Nanobody variants against a bacterial esterase/lipase family protein

Target sequence: MSERKPTVVLVHGAFADSSSWNGVVEKLQSHEYPVVAAGNPLRTLTTDAEYVRQFVASIGGPVVLVGHSYGGSVISNAAKGLRNVKALVFVAAFLPDEGESAITLSAKFPGSTLGEALRPVPVTLPDGGQVTDLYIDRARFHDQFAADVAEETTSVLAATQRPVTDAALGEGASAPAWKKARCTPGTCHTSARRSVLGA

Starting nanobody, numbered sequentially along the chain: QVQLVESGGGLVQAGGSLRLSCAASGRTDSILYSGWFRQAPGKEREFVAVVVSVNGNTDYAHSVKGRFTISRDNAKNTVYLQMNSLKPEDTAVYYCAVDVYGGPPGGYSYWGQGTQVTVSS

Predicted complex (target, then binder):
Amino acid sequence: MSERKPTVVLVHGAFADSSSWNGVVEKLQSHEYPVVAAGNPLRTLTTDAEYVRQFVASIGGPVVLVGHSYGGSVISNAAKGLRNVKALVFVAAFLPDEGESAITLSAKFPGSTLGEALRPVPVTLPDGGQVTDLYIDRARFHDQFAADVAEETTSVLAATQRPVTDAALGEGASAPAWKKARCTPGTCHTSARRSVLGA
Amino acid sequence: QVQLVESGGGLVQAGGSLRLSCAASGRTDSILYSGWFRQAPGKEREFVAVVVSVNGNTDYAHSVKGRFTISRDNAKNTVYLQMNSLKPEDTAVYYCAVDVYGGPPGGYSYWGQGTQVTVSS
Repeated sequence: MSERKPTVVLVHGAFADSSSWNGVVEKLQSHEYPVVAAGNPLRTLTTDAEYVRQFVASIGGPVVLVGHSYGGSVISNAAKGLRNVKALVFVAAFLPDEGESAITLSAKFPGSTLGEALRPVPVTLPDGGQVTDLYIDRARFHDQFAADVAEETTSVLAATQRPVTDAALGEGASAPAWKKARCTPGTCHTSARRSVLGA
Repeated sequence: QVQLVESGGGLVQAGGSLRLSCAASGRTDSILYSGWFRQAPGKEREFVAVVVSVNGNTDYAHSVKGRFTISRDNAKNTVYLQMNSLKPEDTAVYYCAVDVYGGPPGGYSYWGQGTQVTVSS
């Protein structure tokens, strides 16, 4: 009976969680789109992309994948081989070429502020392996991550940020789908700045 | 604090090779990435190459890709720049730089003193 609307799957970036999409979710729901603000583990680009790929593969019907910042790298890798993904939408997102990473893109600029904004937390995994969780320094969060957002809103976002690992930010892209996918006009953005923190 | 000392610069004929070294000391476990920049007289400092500490991933400026190789020896806390097929346009002061977690404001946290590379035609 009803025309089937695509499911919109929203993928957050580093230093965020799914609540960063709340306004978008409300707007999409008001237009009766099925919408999911998917979890993004922020552990490695490869495993984050596989996590999202498996979720999207489970969805019956057409999907539009939306990625913010690092989440753009995740959806670009996740979309490979998926038959139900009809569009990729990149919001202030990194579009790394093969082998590029968020860290290497940021590091090309001598004025890069990436390192000064990051606060590392070493983590020992249950198997004895080591990772480093990276947070944005809360005092730097507004200027580095959310400069165009009201400061009282960014204070909450800073307090609720999820860390990303150094492995995830340093992992090079492997043949990303965005180079091979057809973008619908208005659904692809190249960041005006090549910064992990300020796309 | 991280201190960086470059070495290996010098005069070389076009088509020749040089290997630059950047020895790091101090708080080297805080290094996020290490890079090489260069500055020719009257020009802006420009990016040359970077290596990421966590996984050894690299990237290069377009003008040096295929000719220059950045590498790292973790045991010596030293980063290298192998420069092959050198051109007169590569003449510059070469700077090693690192970014560190929680470093001082203003970009790459620590810089070396620079080493001159001169490529004669």

All structures and binding effects described here were predicted by computation, and none was measured.

The first variant carried D to E at position 59 in CDR2, plus D to N at 99 and G to R at 103 in CDR3. Predicted verdict: a loss. Binder D59 had lain against target T104 and formed a salt bridge with K108, despite the like charge of nearby E100. Binder D99 had hydrogen-bonded to the target G115 backbone, and binder G103 had grazed G115 and E116. The variant could not be placed reliably on the target, leaving the cause open.

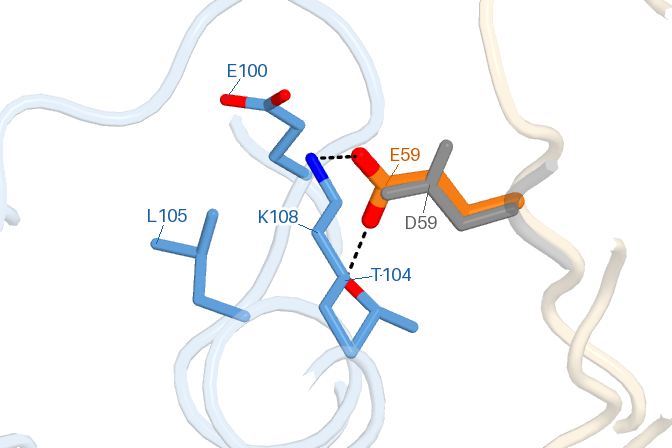
D to E at position 59 near target E100, T104 and K108, with the old side chain gray, the new one orange and target residues blue. These views use one predicted model apiece and draw its polar contacts as dashes; the text follows the consensus of the predictions, so the two can differ.

The next mutations were N to E at position 57, Y to F at 101 and G to H at 102. Next to the starting design, this variant was predicted to bind far worse, with no dependable binding mode. Binder N57 had hydrogen-bonded to the target G170 backbone, Y101 had covered target L118, P120 and L134, and G102 had made backbone hydrogen bonds with target G115 and L118. Losing glycine's flexibility may have disturbed that pairing, though no mutation was isolated.

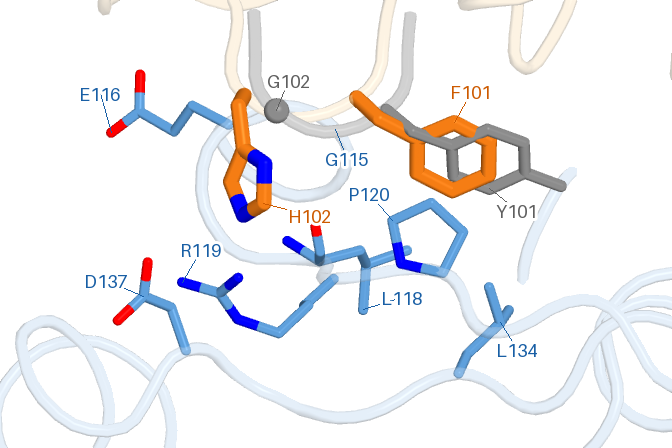
G to H at position 102 and Y to F at 101, near target G115, L118, P120 and L134.

Bearing N to T at position 55, G to L at 107 and S to M at 109, the binder was predicted to bind more strongly and became the current lead. In CDR2, T55 kept asparagine's hydrogen bond to the target G170 backbone and added packing against A167 and G170, as suits a side chain with both a hydroxyl and a methyl. In CDR3, L107 and M109 only brushed the target. Elsewhere, binder V52 reached target G170, Y101 reached T132, and N57 switched its hydrogen bond to S101, while Y33 and D99 lost theirs. The credit belonged to the three mutations together.

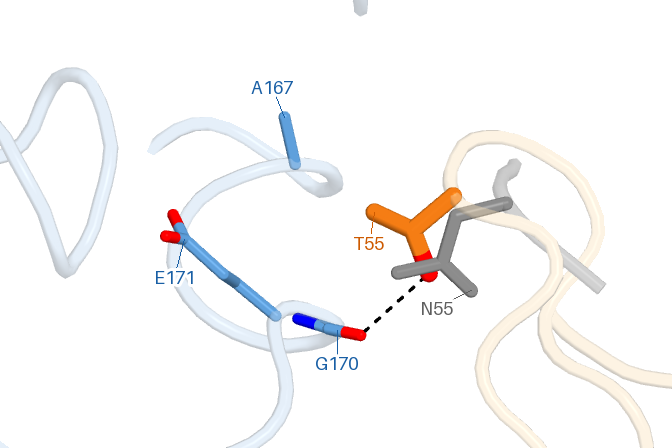
N to T at position 55, near target A167, G170 and E171.

Following Y to I at position 33, Y to R at 101 and P to S at 105, predicted binding was greatly reduced, and no credible complex emerged. In CDR1, Y33 had rested on I103 and A107 of a target helix. Binder Y101 had packed against target P120, T132 and L134 and hydrogen-bonded to T132, while P105 had skimmed E116. Removing two aromatic rings from largely nonpolar patches was a plausible cause.

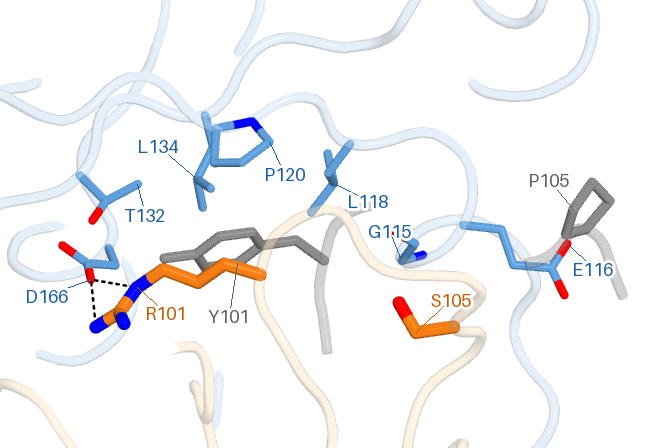
Y to R at position 101 and P to S at 105, near target E116, P120, T132 and L134.

D to L at position 99 was scored alone. Predicted verdict: a gain, making this the current lead. Binder D99 had by then only grazed target G115, and leucine made no lasting contact, so the benefit was probably indirect, perhaps from removing a poorly paired charge and reshaping CDR3. Binder G102 and G106 lost their backbone hydrogen bonds to the target, but L107 gained one with G115 and packed against it. Framework F47 also reached target A107.

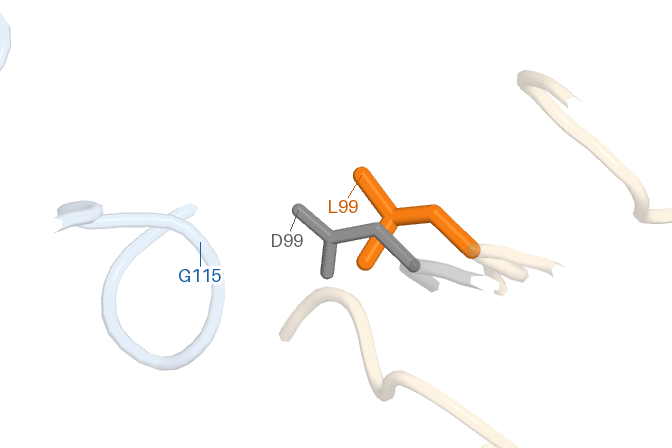
D to L at position 99, near target G115.

Another variant combined V to L at position 50, V to Q at 52 and Y to R at 108. Compared with the current lead, it was expected to bind far worse, and its placement was uncertain. Binder V50 had sat against target T104 and A107, and V52 against I103 and G170, whereas Y108 had no stable contact at this stage. Longer side chains may not have fitted where the two CDR2 valines met the target's helices.

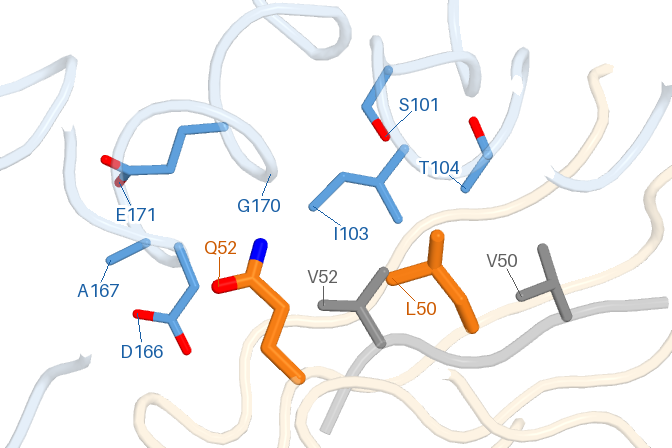
V to Q at position 52 and V to L at 50, near target I103, T104 and G170.

With L to F at position 32 in CDR1, the binder was predicted to bind less strongly. Phenylalanine kept leucine's contacts with target I103 and D166 and added L134, so the contacts did not explain the loss. The rigid ring may have crowded its surroundings, which included binder Y101 on the same target leucine.

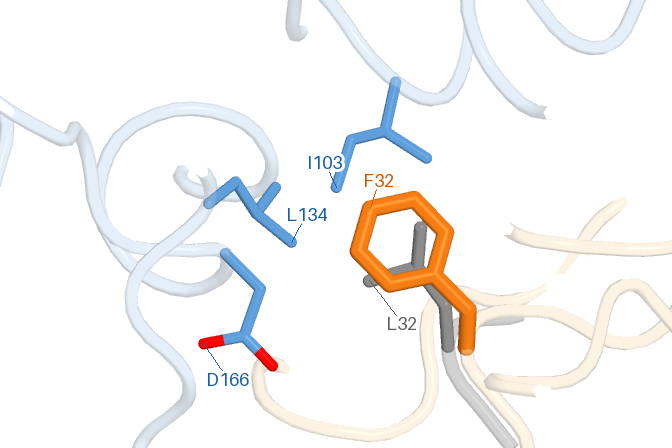
L to F at position 32, near target I103, L134 and D166.

After Y to F at position 101 alone, predicted binding was essentially unaltered, and the current lead stayed. The ring still lay on target P120, T132 and L134, but the hydrogen bond that tyrosine had been making to target D166 disappeared. This suggested that the ring mattered more than its hydroxyl.

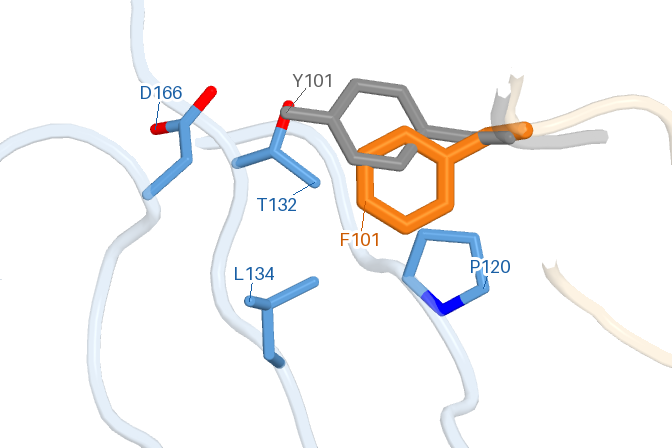
Y to F at position 101, near target P120, T132, L134 and D166.

V to M at position 54, D to N at 59 and Y to W at 101 were scored together. Predicted verdict: a large loss, without a trustworthy structure of the complex. Binder V54 had packed against target D166 and A167. The mutations enlarged both that side chain and the ring at 101, and removed the charge that paired with target K108. Any of these could have been responsible.

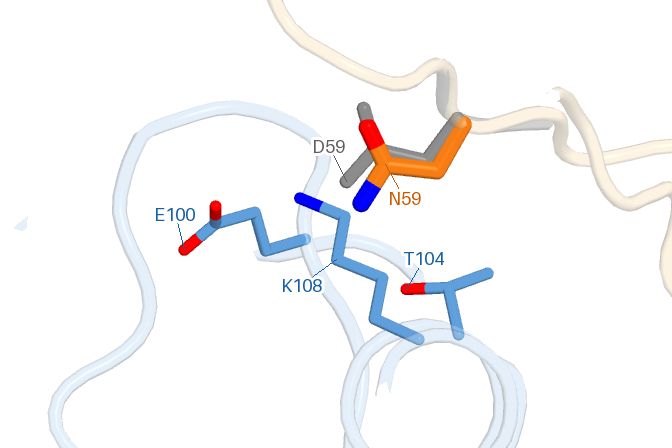
D to N at position 59, overlaid on the earlier design's pose, near target E100, T104 and K108.

T to N at position 55, L to G at 107 and M to S at 109 restored three starting residues. Against the current lead, this variant was predicted to bind worse. Binder N55 kept the hydrogen bond to target G170 but lost threonine's packing. Binder L107 had contacted target G115 and L118, whereas glycine made backbone hydrogen bonds with P110 and S112, and S109 lost methionine's light touch on P110. Binder N57 and Y108 regained backbone hydrogen bonds and L99 reached target G115, but these apparently did not make up for the lost packing.

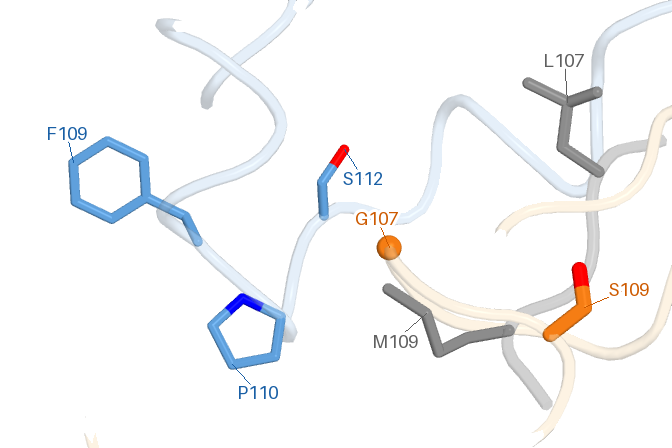
L to G at position 107 and M to S at 109, with the old binder overlaid on the new pose, near target F109, P110 and S112.

Carrying L to D at position 32, N to R at 57 and D to Q at 59, the binder was computed to bind much less strongly and found no convincing position on the target. Binder L32 had touched target I103 and D166, so aspartate there risked both burial and charge repulsion. Binder N57 had hydrogen-bonded to S101 and the G99 backbone in a target loop, which a long arginine might not manage. Glutamine at 59 could not form the salt bridge. These effects could not be separated.

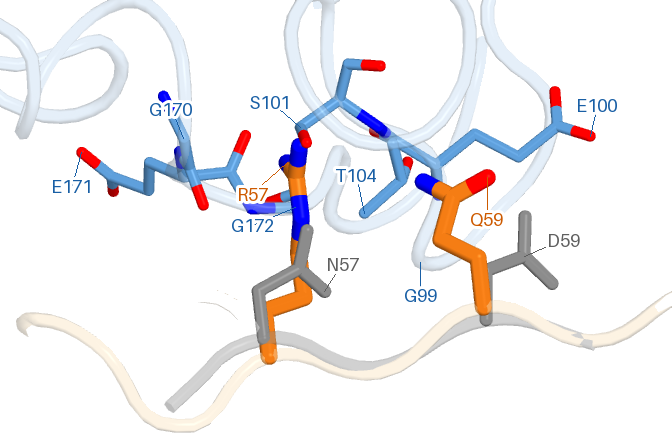
N to R at position 57 and D to Q at 59, overlaid on the earlier design's pose, near target G99, E100, S101 and T104.

Following V to I at position 54, T to D at 55 and D to T at 59, modelled binding fell sharply, with no reliable arrangement of the two chains. Binder V54 and T55 had together covered target D166, A167 and G170. Aspartate at 55 would have put a negative charge near target D166 and E171, with no hydroxyl to donate to the G170 backbone. The salt bridge from 59 was also removed, so the cause remained ambiguous.

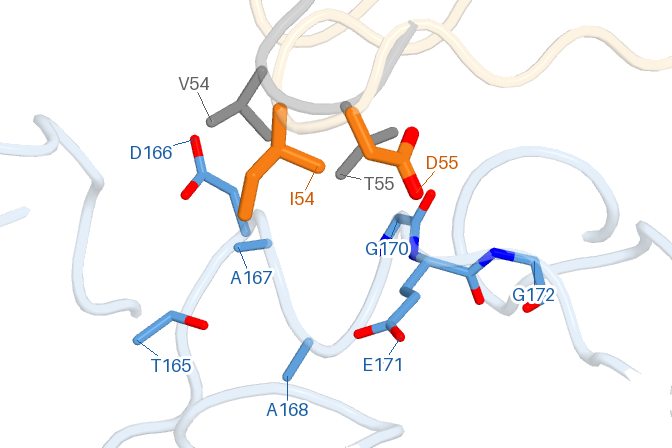
V to I at position 54 and T to D at 55, overlaid on the earlier design's pose, near target D166, A167, G170 and E171.

S to G at position 30, Y to F at 101 and P to R at 104 were scored as a set. Predicted verdict: a gain, and the variant became the current lead. Binder F101 packed against target L118, P120 and L134, giving up tyrosine's contacts with T132 and D166, while binder L107 released L118. Positions 30 and 104 made no persistent contact before or after. Since phenylalanine alone had been neutral, the other mutations may have helped through loop shape or charge, but the contacts did not show how.

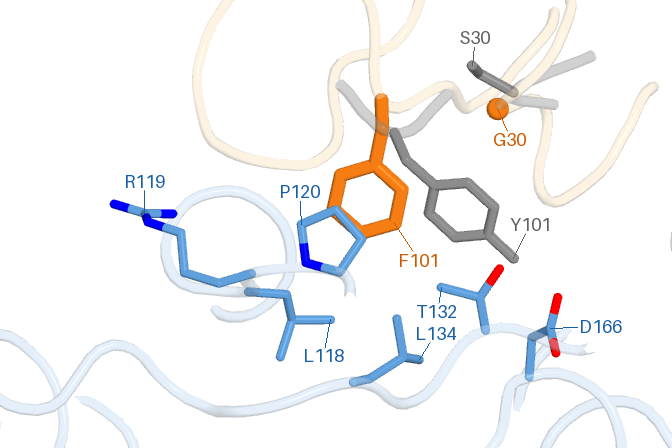
Y to F at position 101 and S to G at 30, with target L118, P120, T132, L134 and D166.

The next variant had Y to W at position 33, V to I at 52 and G to S at 106. Relative to the current lead, it was predicted to bind far worse and could not be positioned with confidence. Binder Y33 had packed against target I103 and A107, V52 against I103 and G170, and G106 had skimmed target G115, E116, L118 and R119. All three side chains grew, two of them beside target I103, so crowding was a reasonable guess.

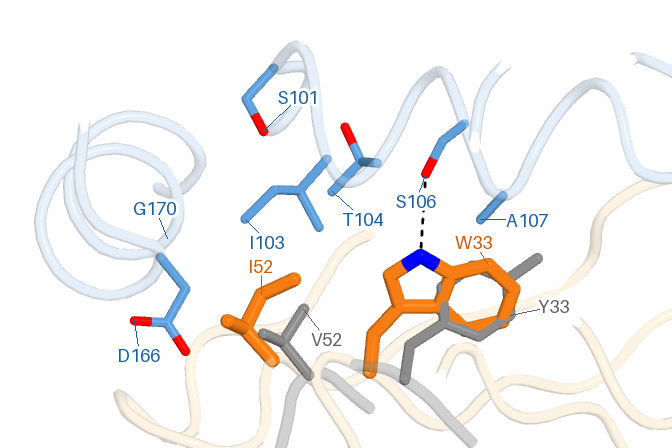
V to I at position 52 and Y to W at 33, near target I103, A107 and G170.

Bearing F to G at position 101, L to M at 107 and Y to T at 108, the binder was expected to bind much less strongly. Glycine only grazed target P120, where the ring had covered L118, P120 and L134. Binder M107 moved onto L118 and P120, giving up leucine's packing and backbone hydrogen bond at target G115, and T108 lost tyrosine's contact with target E116. New packing by binder L32, F37 and L99 did not compensate. Losing the ring probably contributed, although it was not tested alone.

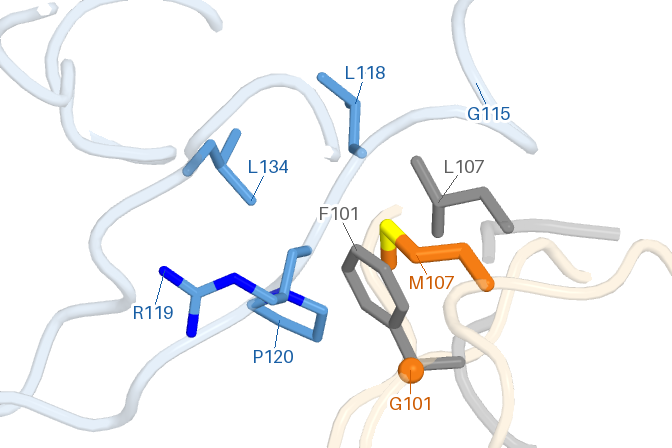
L to M at position 107 and F to G at 101, near target G115, L118, P120 and L134.

The best design overall carried G30, T55, L99, F101, R104, L107 and M109. It was predicted to bind far better than the starting nanobody, with moderate confidence in the modelled interface.

Final sequence: QVQLVESGGGLVQAGGSLRLSCAASGRTDGILYSGWFRQAPGKEREFVAVVVSVTGNTDYAHSVKGRFTISRDNAKNTVYLQMNSLKPEDTAVYYCAVLVFGGRPGLYMYWGQGTQVTVSS

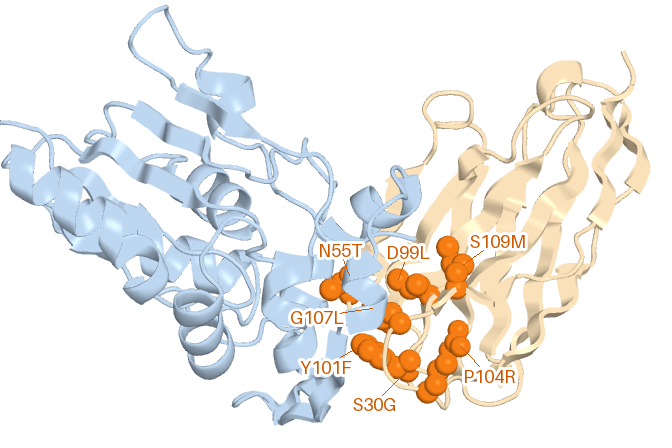
The final complex, with the target pale blue, the binder pale orange and side chains that differ from the start as orange spheres.

The predictions favored a binder that covered the target's helical surface with closely fitting, mostly nonpolar side chains. Binder L32, Y33, F47, V50 and V52 shared target I103, T104, A107 and K108, while V54 and T55 met the helix around A167, with T55 also hydrogen-bonding to the G170 backbone. Short polar side chains completed this face: N57 bonded to target G99 and S101, and D59 paired with K108. In CDR3, the predictions favored an aromatic ring at 101 over the strand residues L118, P120 and L134, with its hydroxyl optional. They also favored leucine over aspartate at 99 and, as part of a combination, leucine at 107, which lay against target G115.

The predictions argued against phenylalanine at 32, even though it added a contact. More tentatively, because these mutations came only in groups, they argued against enlarging Y33 or the CDR2 valines, putting charges at 32, 55 or 57, replacing D59, or removing the ring at 101.